Interviewer: What is the target, and where does the binder sit?

Designer: It is a DUF4833 domain-containing protein from Dyadobacter. A 70-residue minibinder lies against one of its helices and the neighbouring strands and loops. All structures and binding effects here are computed, not measured.

Interviewer: The target sequence is: MKSHPTNKVVEYLLILFLTTYVLPGYAQEGYPVPPFNKNRLFYIQHSKNHNTFVYDAFIQDGNIQADKPVNVYKIAYTEKGKLTPLTLIQRKFAFGIKSKRLSANVYEMQLAASKKVTFYLNLVKSGMPKVHVTVNNRKMFLDRIFLKIKEGTSGIKVKLDYALFYGTDFDTGQNIIERTVPKE

Our first working design is: SEKEEYKKRDIELYKLLKEKTEELKEKGIPPGLVIMYMVIYMGDDFPPDDDNEELEKLEEKDDIDFDDDD

How does the L55→M variant bind by comparison?

Designer: It is predicted to bind about as well. In the binder's third helix, methionine keeps leucine's contact with target L88 and also reaches I89, while binder E59 loses its salt bridge to target K92. Leucine stays.

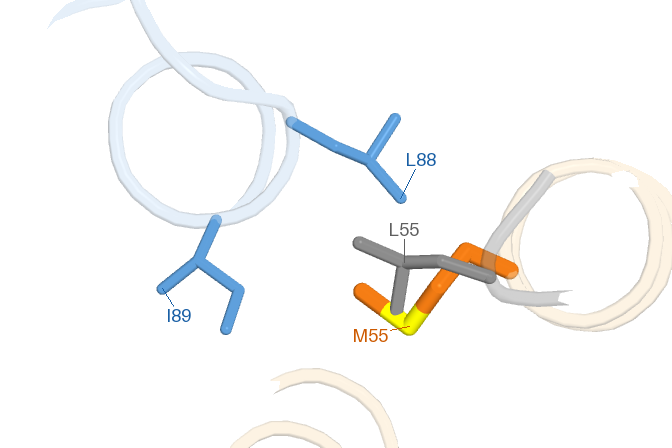
L55→M beside target L88 and I89, with the old side chain gray, the new one orange and target residues blue. These views use one predicted model apiece and draw its polar contacts as dashes; the text follows the consensus of the predictions, so the two can differ.

Interviewer: Is binding tighter, looser or the same with D65→E?

Designer: About the same, as modelled. Either acid at this binder loop position pairs with target K115, so the extra length seems to matter little. D65 remains.

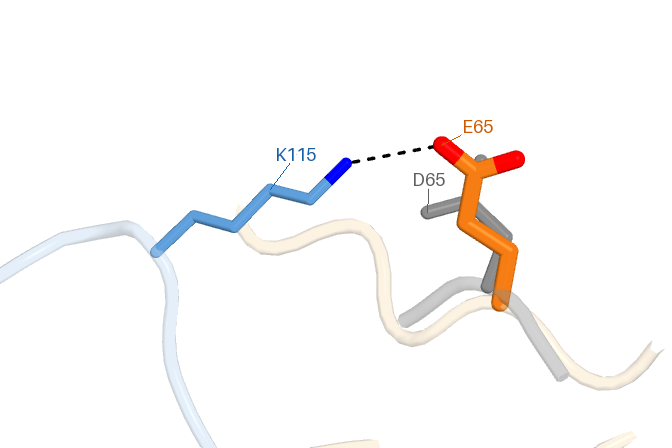
D65→E beside target K115.

Interviewer: Your verdict on L55→E?

Designer: Strongly detrimental, by prediction. No reliable pose emerges, so the new contacts are unknown. A charge is probably a poor substitute for leucine against the target's nonpolar L88. The mutation is dropped.

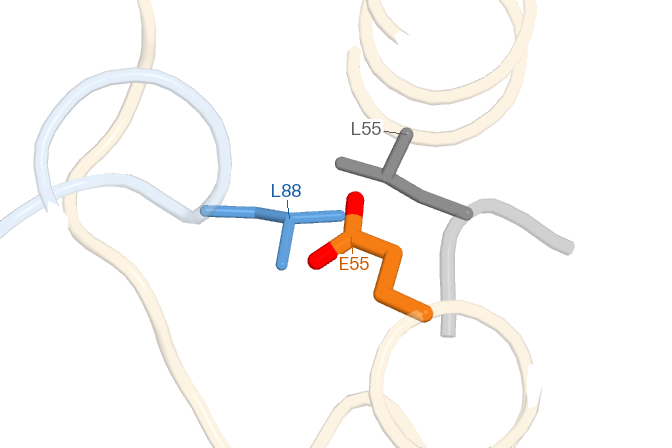
L55→E with target L88.

Interviewer: What does Y37→A do to binding?

Designer: It greatly enhances predicted binding. In the binder's second helix, tyrosine rests against target V158 and L160; alanine keeps both and adds K159. Binder L16 now reaches target I156, and binder L33 meets target L160 and P182, although binder D49 and D65 lose polar contacts. Removing the bulky ring may let the helix settle closer. This becomes the working design.

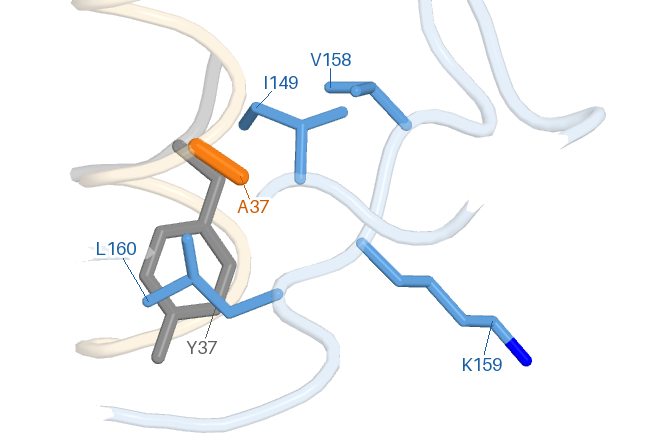
Y37→A among target I149, V158, K159 and L160.

Interviewer: Is L17→K + L55→I likely to make the binder stickier?

Designer: No, it is predicted to be less sticky. Lysine in the first helix still meets target F93, but isoleucine only grazes target L88. The pose shifts, separating binder Y14 from target L88 and I89, and binder I35 from F93. Either mutation could disturb this hydrophobic patch, and neither is kept.

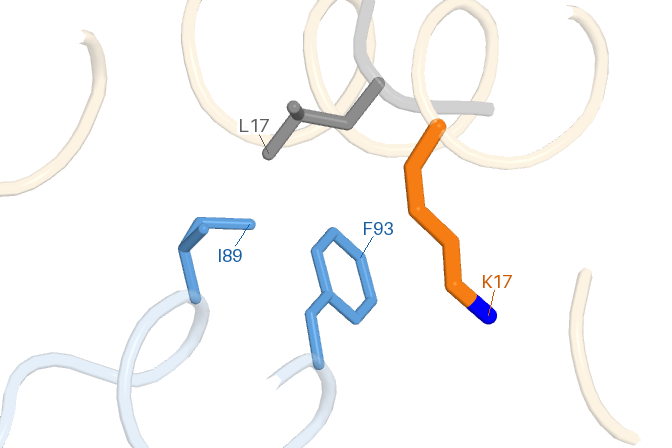
L17→K beside target I89 and F93.

Interviewer: If the binder carried L33→F + M36→Q, would binding strengthen?

Designer: No, it is expected to weaken. Both sit in the second helix. Phenylalanine keeps target L160 and trades P182 for L147 and F165. Glutamine retains methionine's neighbours, target A94, F95, A113 and L147, and hydrogen-bonds to the A94 backbone. Burying an amide may cost more than that bond repays, or the ring may fit poorly. The pair is dropped.

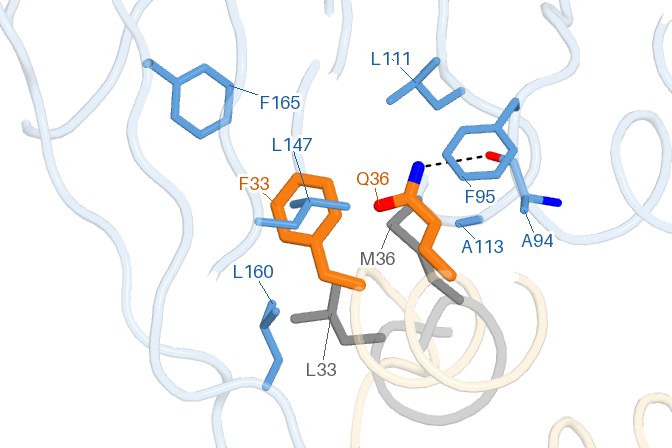
L33→F + M36→Q among target A94, F95, L147, L160 and F165.

Interviewer: How does the F46→Y variant compare with the working design?

Designer: Its computed binding is much the same. Phenylalanine in this binder loop only brushes target K74. Tyrosine lies against target T87, while binder P48 loses target P85. The working design is unchanged.

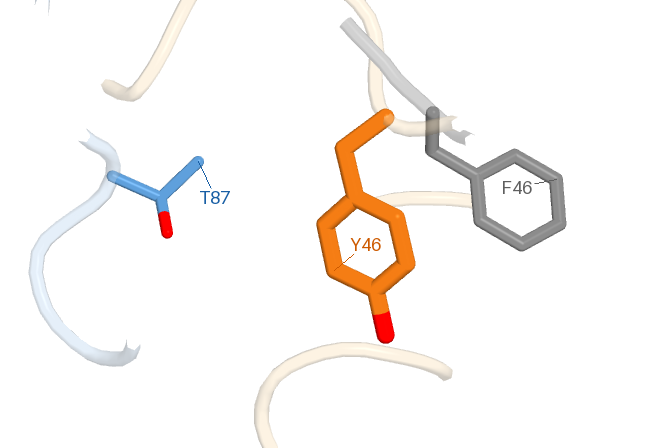
F46→Y beside target T87.

Interviewer: Tighter, looser or the same with Y41→R?

Designer: Looser, in the prediction. This second-helix tyrosine covers target S154, G155 and V158, and its backbone hydrogen-bonds to target K48. Arginine keeps only V158 and adds a bond to the target's T153 backbone. A flat ring probably suits that loop better, and Y41 stays.

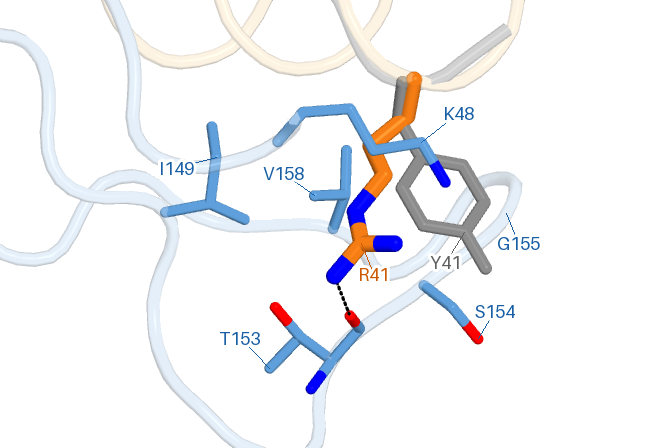
Y41→R among target K48, T153, S154, G155 and V158.

Interviewer: Your verdict on A37→E + D67→E?

Designer: Highly detrimental to modelled binding. Binder E37 hydrogen-bonds to the target's L160 backbone but loses V158, and its helix neighbours M36 and M38 lose target L147 and V158, respectively. In the binder's tail, E67 keeps target K115 but lacks aspartate's salt bridge to K98. Bulk and charge at 37 plausibly disrupt the packing, though the two effects cannot be separated. Neither is kept.

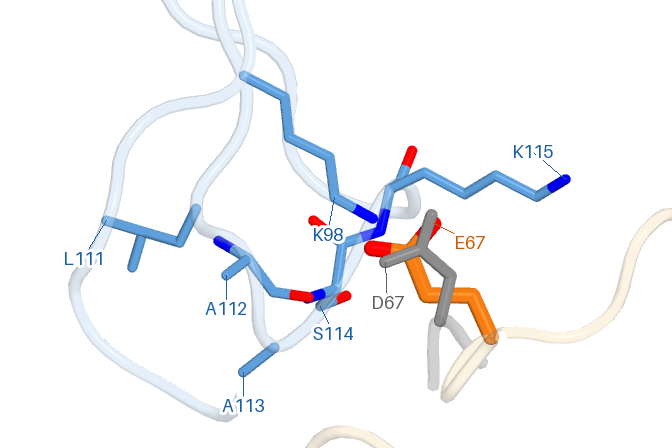
D67→E near target K98, S114 and K115.

Interviewer: What does E56→K + F66→V do?

Designer: It enhances predicted binding. In the third helix, E56 scarcely reaches target L88, and lysine finds no lasting partner. In the tail, valine keeps phenylalanine's contact with target F93 and adds A113. Binder Y14 gains target K92, and binder D65 pairs with target K98. The smaller side chain may fit better, but the charge change could also contribute. Both join the working design.

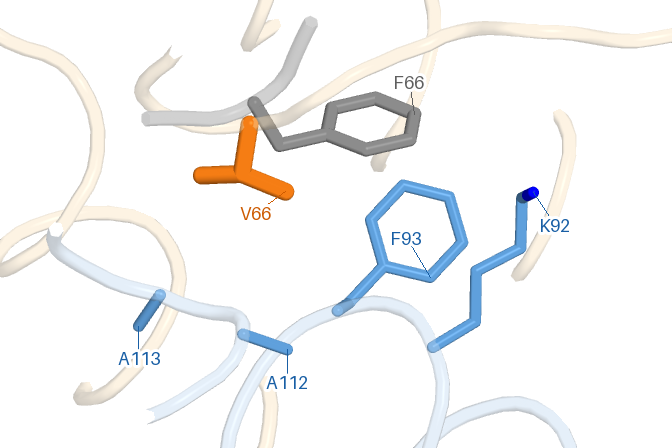
F66→V among target K92, F93, A112 and A113.

Interviewer: Is Y14→E + E59→D likely to be stickier?

Designer: No, far less sticky, by prediction. The first helix's Y14 spans target L88, I89, K92 and F93; glutamate forms a salt bridge with K92 but loses L88. In the third helix, the shorter D59 keeps K92 but gives up L88 and a salt bridge to target R91. Uncovering L88 from both positions may explain the drop. Both mutations are discarded.

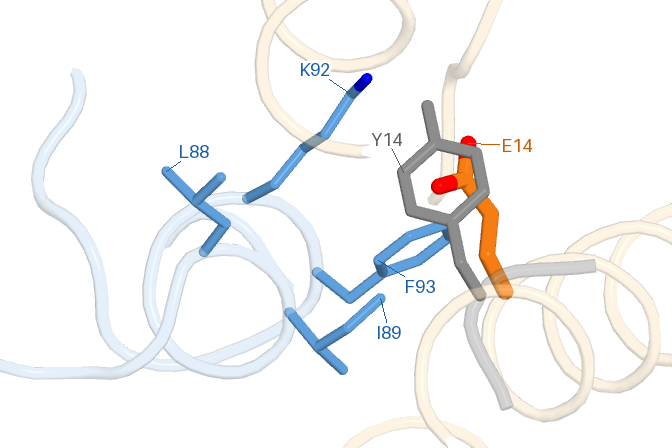
Y14→E beside target L88, I89, K92 and F93.

Interviewer: With L55→V, would binding get stronger?

Designer: No, it is predicted to weaken. Valine still touches target L88, but binder Y14 loses that residue, and binder E59 switches its salt bridge from target R91 to K92. Since methionine is tolerated, this position seems to prefer a longer nonpolar side chain without a branch next to the backbone. Leucine stays.

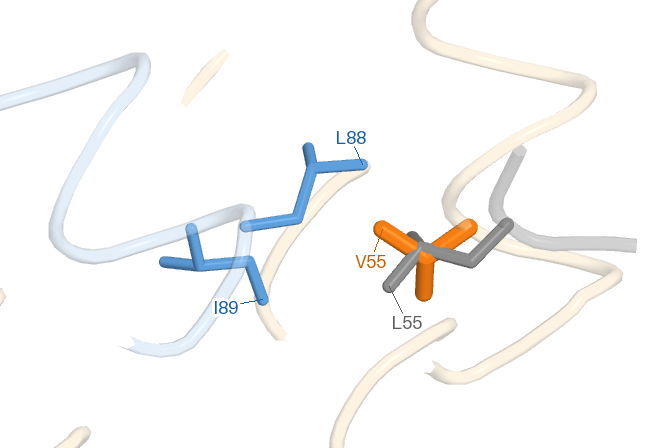
L55→V beside target L88 and I89.

Interviewer: How does the D44→Q variant bind?

Designer: About like the working design, as computed. This binder loop residue loses its hydrogen bond to target N49 and only skims T87 and Q90. Binder D45 gains bonds to target N51 and K74, which may compensate. D44 is retained.

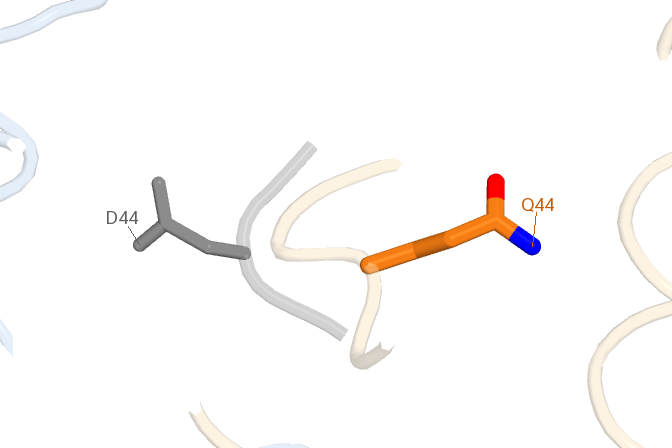
D44→Q, with the old binder laid onto the new pose and no target residue near enough to draw.

Interviewer: Tighter, looser or the same with I64→K?

Designer: Roughly the same predicted binding. Isoleucine in the tail hardly meets target K92 and F93, and lysine makes no stable contact. Binder D65 loses its salt bridges while binder D63 gains one with K92, suggesting an adaptable tail. I64 remains.

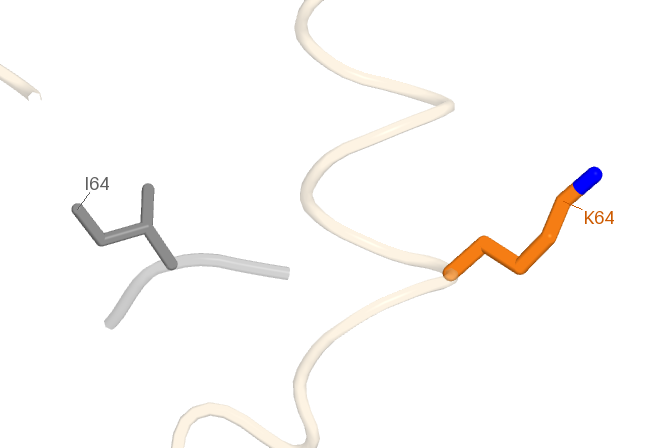
I64→K, with the old binder overlaid on the new pose and no target residue near enough to draw.

Interviewer: Your verdict on F46→S?

Designer: Beneficial, in the model. Here phenylalanine has no consistent target contact, and serine only brushes target K74 and T87. Binder D10 gains target I89, but other contacts disappear, so the interface offers no clear explanation. A small polar residue may simply suit this loop. Serine is carried forward.

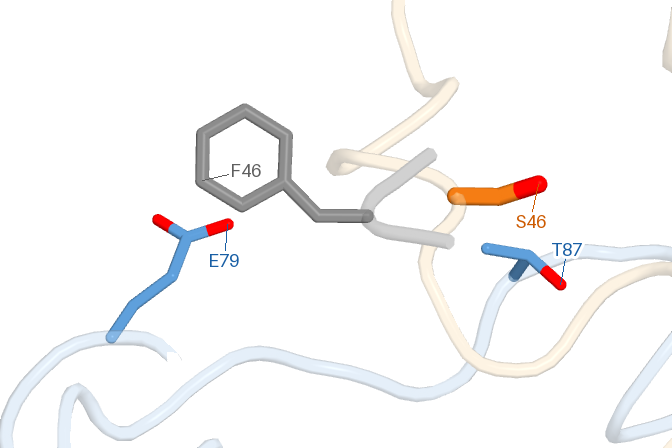
F46→S near target E79 and T87.

Interviewer: Which variant ranks best overall?

Designer: The one carrying Y37→A + F46→S + E56→K + F66→V, predicted to bind far better than the start, with a confidently modelled interface. Its sequence is: SEKEEYKKRDIELYKLLKEKTEELKEKGIPPGLVIMAMVIYMGDDSPPDDDNEELKKLEEKDDIDVDDDD

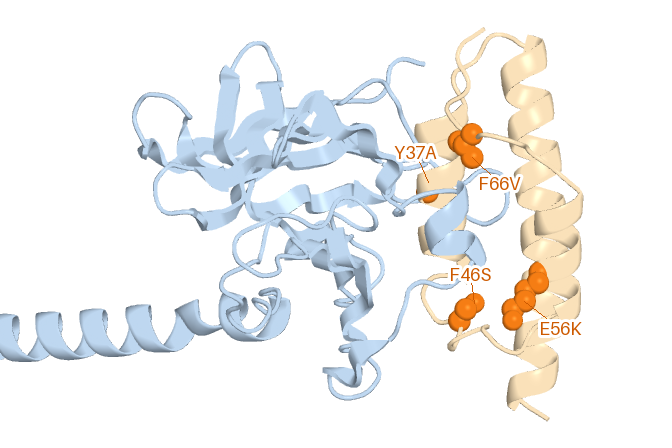
The final complex, with the target pale blue, the binder pale orange and side chains that differ from the start as orange spheres.

Interviewer: What does this target want from a binder?

Designer: The predictions favor hydrophobic cover for target L88, I89 and F93, supplied by binder L13, Y14, L17 and I35, with leucine or methionine at 55. Along the binder's second helix, they favor a small residue at 37 facing target V158 through L160, tyrosine over arginine at 41, and probably a nonpolar residue at 36, which joins I40 against target F95 and L147.

Around that core, binder D44, D49 and E59 supply polar contacts, although 44 tolerates change, as do 64 and 65. Serine is preferred at 46, while K56 and V66 are supported only as a pair. The predictions argue against a bulky ring at 37 and against glutamate or valine at 55. The paired variants also caution against trading hydrophobic packing for a new hydrogen bond or salt bridge.